# Reshaping an antibody interface against a glutaredoxin domain

The target is a glutaredoxin domain-containing protein from Bacillota. The site spans several loops and neighbouring helices, mixing charged side chains with small hydrophobic patches.

Target sequence: MKKVIIYTQETCPPCHAEKLWFNENGIEYEERDIRKNDQYLQELIELGAAATPATIIQAENSEEVILGFDQAKLAQVLGV

Starting antibody Fv: VH: QVQLVQSGAEVKKPGASVKVSCKASGYTFKKDDIHWVRQAPGQGLEWMGNINNVLGFTNYAEKFKNRVTMTRDTSISTAYMELSRLRSDDTAVYYCARDDVDLGLDYWGQGTLVTVSS VL: DIVMTQSPLSLPVTPGEPASISCRSSQNLLDVDGNTNLEWYLQKPGQSPQLLIYKVSNRFSGVPDRFSGSGSGTDFTLKISRVEAEDVGVYYCFQLHISGLTFGQGTKVEIK

This is the structural model for those sequences.
Amino acid sequence: MKKVIIYTQETCPPCHAEKLWFNENGIEYEERDIRKNDQYLQELIELGAAATPATIIQAENSEEVILGFDQAKLAQVLGV
Amino acid sequence: QVQLVQSGAEVKKPGASVKVSCKASGYTFKKDDIHWVRQAPGQGLEWMGNINNVLGFTNYAEKFKNRVTMTRDTSISTAYMELSRLRSDDTAVYYCARDDVDLGLDYWGQGTLVTVSS
Amino acid sequence: DIVMTQSPLSLPVTPGEPASISCRSSQNLLDVDGNTNLEWYLQKPGQSPQLLIYKVSNRFSGVPDRFSGSGSGTDFTLKISRVEAEDVGVYYCFQLHISGLTFGQGTKVEIK
């Protein structure tokens, strides 16, 4: 079972596109809006990300960080 | 009170670049994004892009993506929009506006007229 | 990009009468969080635009209650229950969605 976390903000069209893609593919996710919680902004910076969206995909023995809405990479990692 | 003050009017030749500034006061600059919107004479509003003041990342309208650069200097609470390879149809008033996280573009600058003439 | 189509483009009004402006989007504006980021702006003659309505129906601070917004999906309406002379100007709808941020072409409200 993979856990999906997405860092977002409201004025971010690719963030909205990624969330739509998750919903269309039945992917559950935890959203972390960086403008509403300074801790989420700090987490984004610590990931080495310079923009939203940023996605963490956690599995039993692995963690993938995907920067931007990289649909091909997301599909590969999530097996869709 | 929140205030956005823009740099003065500019006259440019085709092929040149222009950089418009937008100085913010009356709020914590880095917490909100700055948007740039232009209006050609007698025309409607056209969204150009925005910049996140904390991280400096940008989102540009496709029409401007290859000619616009938006930056900011948080130390002086100022956002910048630079438009390159100017054409006569870039003649417009250029506005900056604050994007409040819970609202919309709630405060606007006074506008900067950029005239591009041969 | 999402195209926002306003109608009418020109709206002559008599003070004291109601006015209604339509805004239609080329795509459903309901986002994955159940929000619709549809806003209305007024640009009075010689002035910068000002925010009137955000998230379809919420009046911005200081906006008179004669202004109301409604709609969902692709169809949105701004209503002025009793137009006053100070309401003249160009009204714009504006949206944020996965396809970007775009303004409608504007509706010029003027006294006839």

Antibody residues are marked HC (heavy chain) or LC (light chain) and numbered sequentially along each chain. All structures and binding changes here come from computed models of the interface, and none is measured.

## 1. LC I98A

LC Ile98, in CDR-L3, rests against target His16, Ala17 and Leu20. Variant I98A is predicted to behave as a better binder than the starting design.

Alanine keeps the first two contacts and gives up target Leu20. Elsewhere, HC Asn50 gains a hydrogen bond to the target Thr11 backbone, and LC Val32 reaches target Asn23. Removing a branch close to the backbone may let the loop settle more comfortably. The change is carried forward.

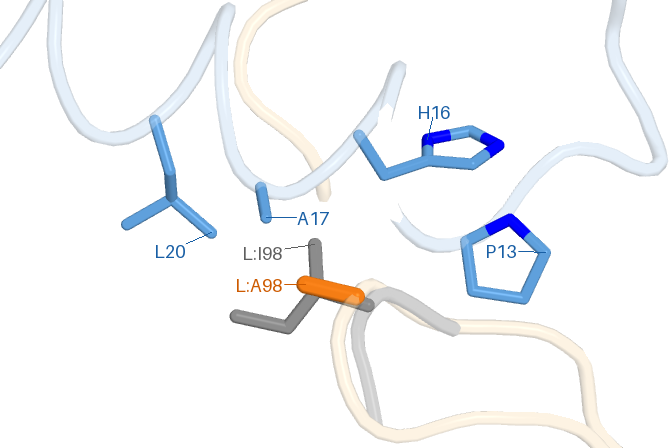
LC I98A beside target Pro13, His16, Ala17 and Leu20, with the old side chain gray, the new one orange and the target blue. Only one of the repeated predictions is pictured each time, with dashes for its possible hydrogen bonds; some don't hold up in repeat predictions, and the text doesn't count them.

## 2. LC N37L

LC Asn37, in CDR-L1, hydrogen-bonds to target Glu10. The predicted call for N37L is essentially no change in binding.

Leucine lies against Glu10 instead, while LC Leu96 loses its contact there. The hydrogen bond therefore seems replaceable. Asparagine stays.

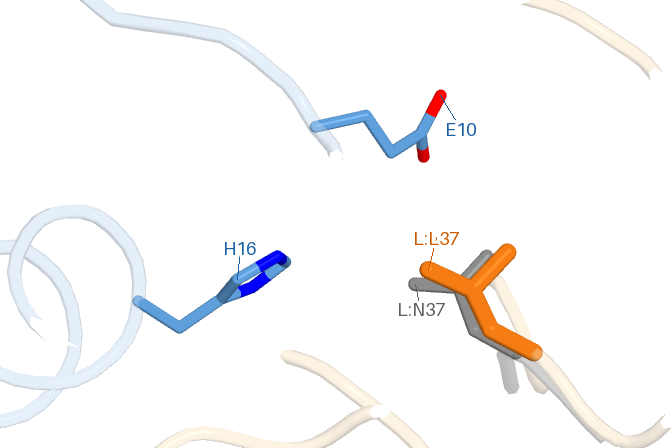
LC N37L with target Glu10 and His16.

## 3. HC L55W

HC Leu55, in CDR-H2, meets a hydrophobic patch of target Leu41, Ile45 and Ala50. With L55W, modelled target engagement falls far below the best design so far.

The complex has no reliable predicted arrangement, so new contacts cannot be read. Tryptophan may simply be too large for this space. The change is dropped.

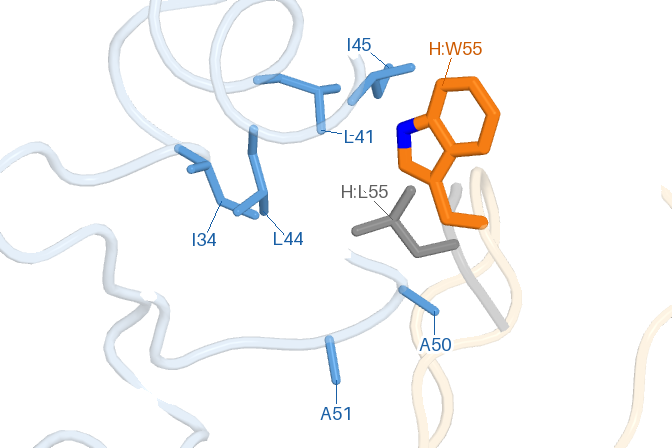
HC L55W among target Ile34, Leu41, Leu44, Ile45, Ala50 and Ala51.

## 4. HC D33Y and LC N37A

HC Asp33, in CDR-H1, hydrogen-bonds to target Thr11 and forms a salt bridge with Arg35, while LC Asn37 bonds to target Glu10. The D33Y and N37A variant is predicted to behave as a weaker binder.

Tyrosine bonds to target Gln9 and leans on Gln9 and Arg35, but both of aspartate's polar links disappear. Alanine makes no lasting contact, and LC Leu96 leaves target Glu10. The lost polar links probably outweigh the gains, though neither change is tested alone. Both are dropped.

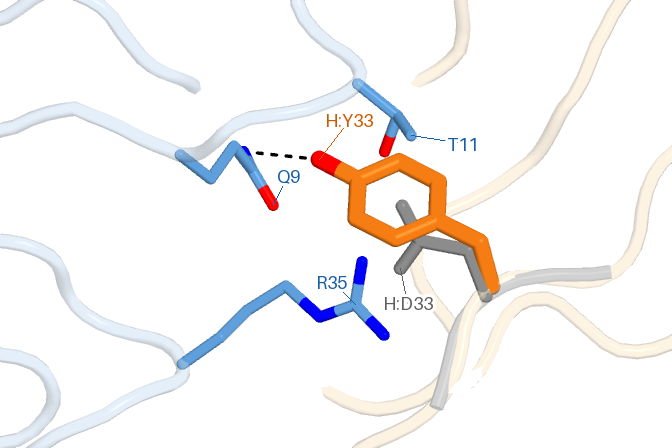
HC D33Y with target Gln9, Thr11 and Arg35.

## 5. HC N52T

HC Asn52, in CDR-H2, only grazes target Gln9. The prediction for N52T is reduced binding.

Threonine grazes the same residue, but HC Phe57 loses it, and salt bridges vanish from HC Asp32 to target Arg35 and from HC Asp102 to target Lys36. The branched side chain may shift the surrounding loops without adding a contact in return. It is not kept.

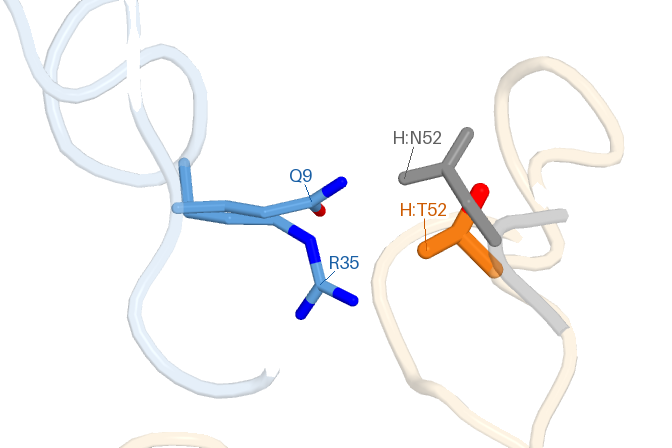
HC N52T near target Gln9 and Arg35.

## 6. LC G100M

LC Gly100, in CDR-L3, lightly brushes target Pro13. The computed effect of G100M on engagement is a large reduction.

No dependable bound structure emerges. Glycine may be needed for its small size or for the unusual backbone angles it allows, and it stays.

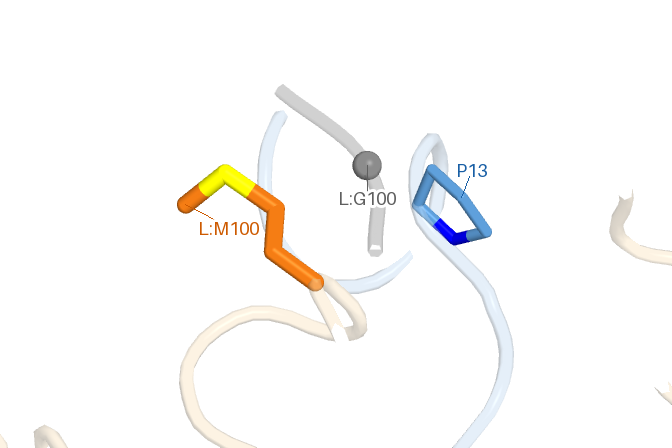
LC G100M beside target Pro13.

## 7. HC D32W and HC F57T

HC Asp32, in CDR-H1, forms a salt bridge with target Arg35. HC Phe57, in CDR-H2, covers target Gln9, Ala50 and Ala51. The variant with D32W and F57T behaves in the model as a compromised binder.

Tryptophan hardly reaches Arg35, and threonine retains only Ala51. HC Asp99 also loses its bridge to Arg35, while HC Leu55 slides from target Leu41 and Ile45 to Leu44 and Ala51. Weaker charge pairing and thinner hydrophobic cover could both contribute. Neither change is kept.

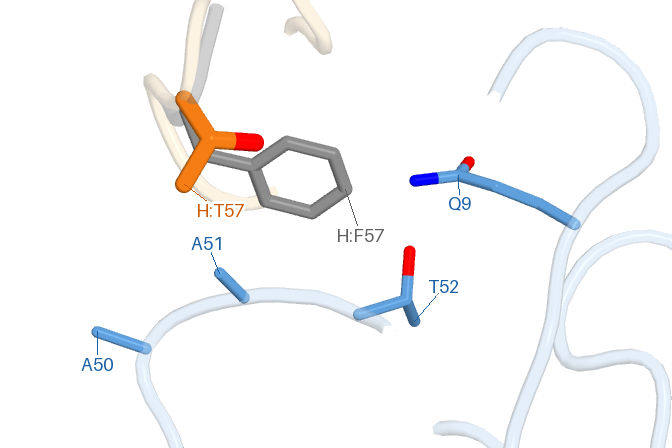
HC F57T with target Gln9, Ala50, Ala51 and Thr52.

## 8. LC T36N and LC A98P

LC Thr36, in CDR-L1, has no consistent target contact, while LC Ala98 sits against target His16 and Ala17. The predicted call for T36N with A98P is much weaker binding.

The antibody cannot be placed with confidence. Proline may distort CDR-L3 by restricting its backbone, but the other change could also be responsible. Both are discarded.

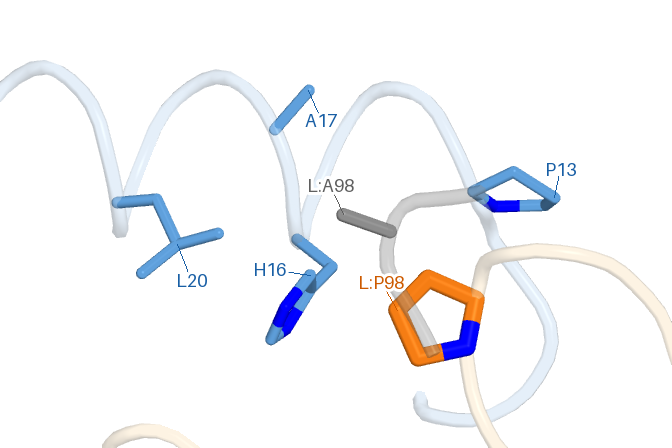
LC A98P near target Pro13, His16, Ala17 and Leu20.

## 9. HC F57I

HC Phe57 still covers target Gln9, Ala50 and Ala51. With F57I, predicted engagement improves over the best design so far.

Isoleucine holds both alanines and releases Gln9, against which HC Asn52 now settles. A compact hydrophobic side chain seems sufficient for this patch and may leave its neighbour more room. The change is carried forward.

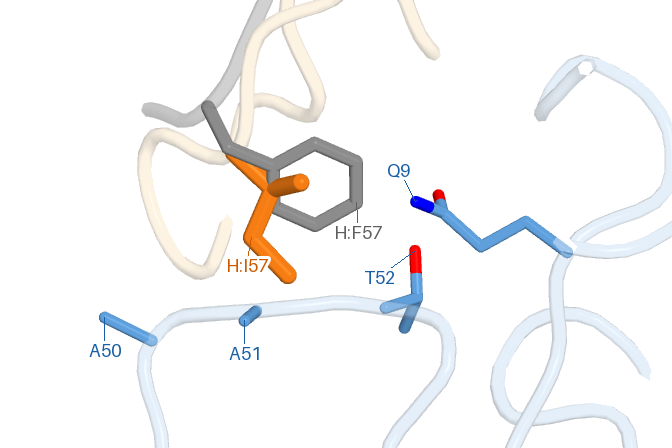
HC F57I with target Gln9, Ala50, Ala51 and Thr52.

## 10. HC D100T and LC N37T

HC Asp100, in CDR-H3, makes marginal contact with target Arg35, and LC Asn37 hydrogen-bonds to target Glu10. The D100T and N37T variant is expected to behave as an improved binder.

Each threonine only skims its predecessor's partner, so the contacts do not explain the gain, and neither change can take the credit alone. Both are carried forward.

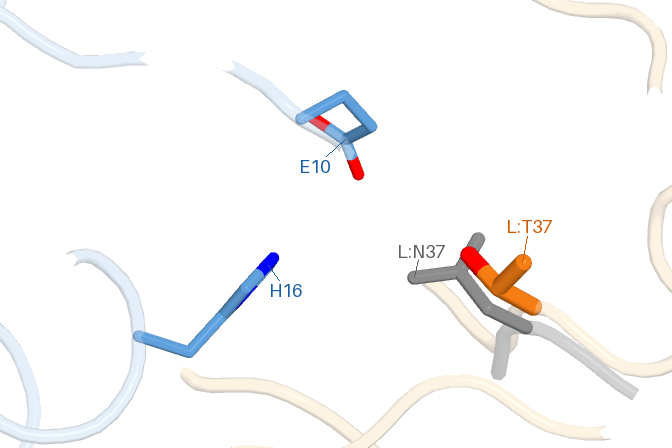
LC N37T near target Glu10 and His16.

## 11. LC G100L

LC Gly100 remains at the fringe of target Pro13. The prediction for G100L is sharply reduced binding.

Leucine finds no stable partner, and the interface rearranges. HC Asn50 trades its bond to the target Thr11 backbone for other contacts with that residue, and LC Ser99 bonds to the target Glu10 backbone. HC His35 loses target Thr11, and HC Asn52 no longer rests on target Gln9. As with methionine, a side chain here probably disturbs the fit. Glycine stays.

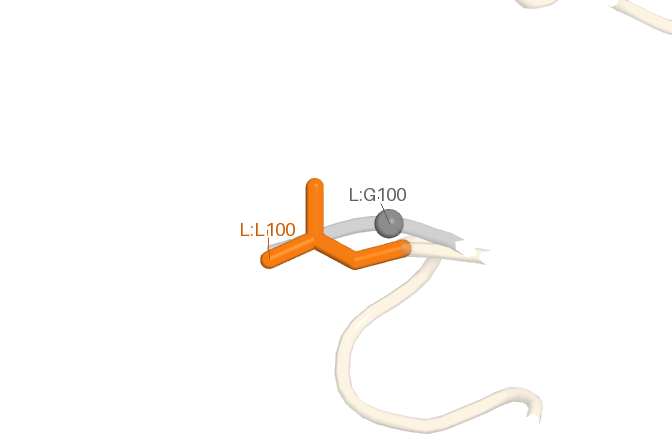
LC G100L with the old binder laid onto the new pose and no target residue close enough to draw.

## 12. HC N59K

HC Asn59, in CDR-H2, lies against target Pro13. The modelled effect of N59K on engagement is a steep decline.

No trustworthy pose is found. A long, positively charged side chain may be hard to accommodate beside the nonpolar proline ring. The change is dropped.

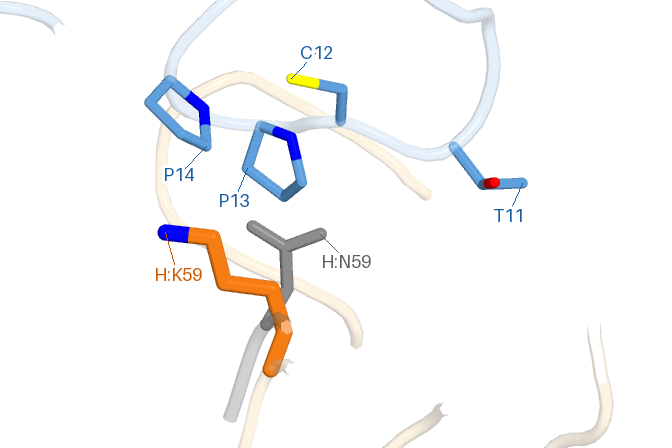
HC N59K with target Thr11, Cys12, Pro13 and Pro14.

## 13. HC D33N and HC N52F

HC Asp33 bonds to target Thr11 and lies along Arg35 in a salt bridge. HC Asn52 now touches and hydrogen-bonds to target Gln9. The D33N and N52F variant is predicted to behave as a stronger binder.

HC Asn33 gives up the salt bridge but bonds to both Gln9 and Thr11. HC Phe52 spreads across target Gln9, Ile34, Arg35 and Leu41. There are apparent costs: HC His35 loses target Thr11, HC Leu55 loses target Ile45, and HC Asp102 approaches the like-charged target Glu10. The changes may cooperate, with asparagine taking over the Gln9 bond while the ring buries more surface. Both are carried forward.

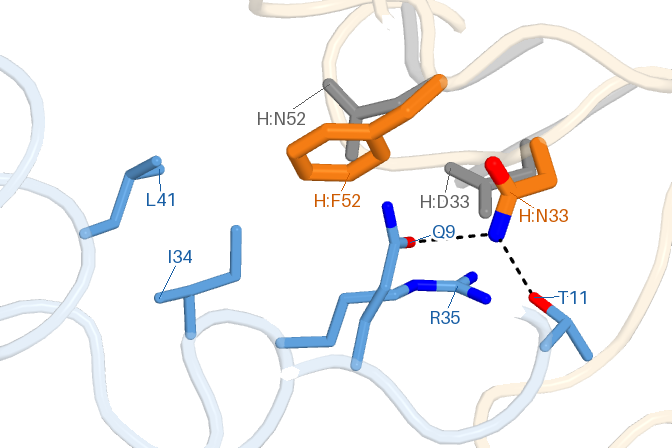
HC N52F and HC D33N with target Gln9, Thr11, Ile34, Arg35 and Leu41.

## 14. LC A98L

LC Ala98 contacts target His16 and Ala17. The predicted call for A98L is that binding stays about the same.

Leucine adds target Leu20, and LC Asp31 picks up target His16, so more contacts need not mean a better design. Since leucine is tolerated, isoleucine's drawback may be shape more than size, although the surrounding design has also changed. Alanine stays.

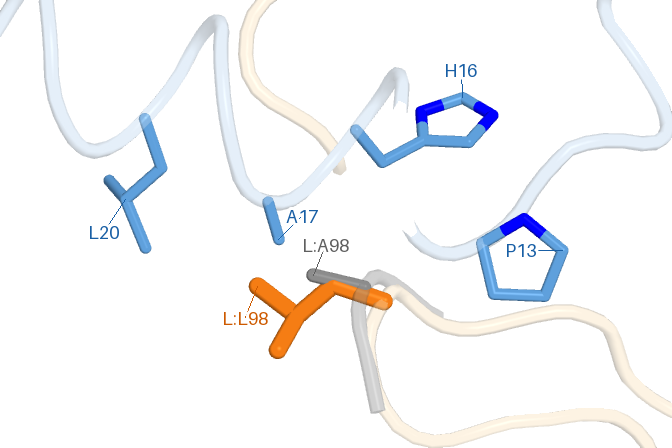
LC A98L beside target Pro13, His16, Ala17 and Leu20.

## 15. LC D33N and LC G100T

LC Asp33, in CDR-L1, forms a salt bridge with target Lys19 but sits near the like-charged Glu31. LC Gly100 just reaches target Pro13. With D33N and G100T, computed engagement is far below the best design so far.

Asparagine replaces the repulsion with a hydrogen bond to Glu31 but forfeits the bridge. Threonine makes no steady contact, and LC Ala98 loses target His16 and Ala17. The earlier glycine replacements make G100T the likelier cause, though this step does not isolate it. Neither change is kept.

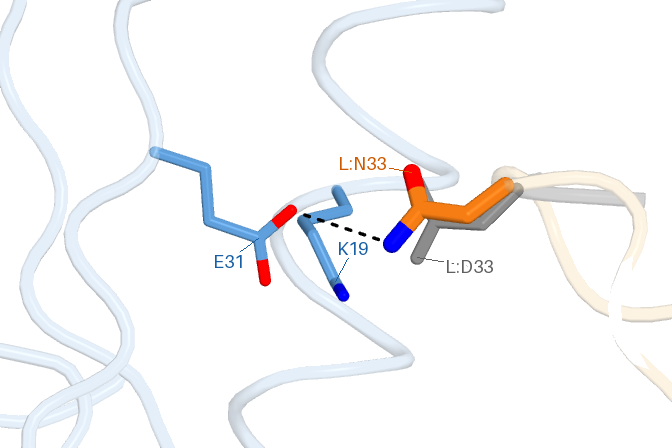
LC D33N with target Lys19 and Glu31.

## The resulting design

The best design overall comes from step 13 and is predicted to bind far better than the start. It carries HC D33N, N52F, F57I and D100T, with LC N37T and I98A.

Final sequences: VH: QVQLVQSGAEVKKPGASVKVSCKASGYTFKKDNIHWVRQAPGQGLEWMGNIFNVLGITNYAEKFKNRVTMTRDTSISTAYMELSRLRSDDTAVYYCARDTVDLGLDYWGQGTLVTVSS VL: DIVMTQSPLSLPVTPGEPASISCRSSQNLLDVDGNTTLEWYLQKPGQSPQLLIYKVSNRFSGVPDRFSGSGSGTDFTLKISRVEAEDVGVYYCFQLHASGLTFGQGTKVEIK

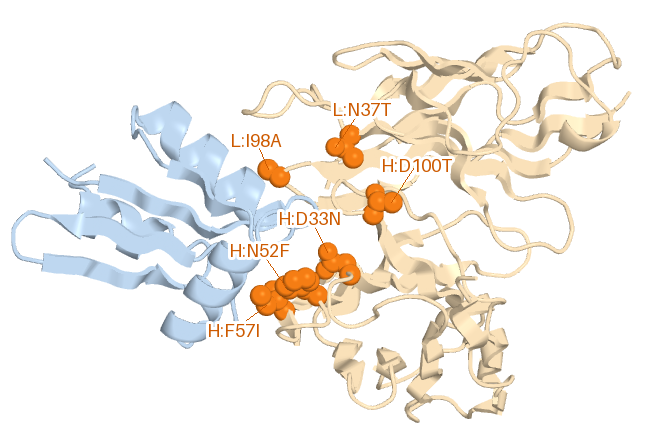
The final complex, with the target pale blue, the binder pale orange and side chains that differ from the start as orange spheres.

## What this target wants from a binder

The predictions favor a hydrophobic CDR-H2 face. HC Phe52, Val54 and Leu55 cover the region around target Ile34, Leu41 and Leu44, and a compact HC Ile57 meets target Ala50 and Ala51. Alongside, HC Asn33, introduced together with Phe52, hydrogen-bonds to target Gln9 and Thr11, and HC Asn50 holds the Thr11 backbone.

The favored design also pairs charges: HC Asp32 and Asp99 with target Arg35, HC Asp102 with target Lys36, HC Lys31 with target Asp38, and LC Asp33 with target Lys19. In CDR-L3, the models prefer glycine at LC 100 and accept alanine or leucine at LC 98. The hydrogen bond from LC 37 appears optional.

The predictions argue against replacing LC Gly100, and against tryptophan at HC 55, lysine at HC 59 or threonine at HC 52. Proline at LC 98 and large aromatics at HC 32 or 33 are also suspect, although each is seen only alongside another change.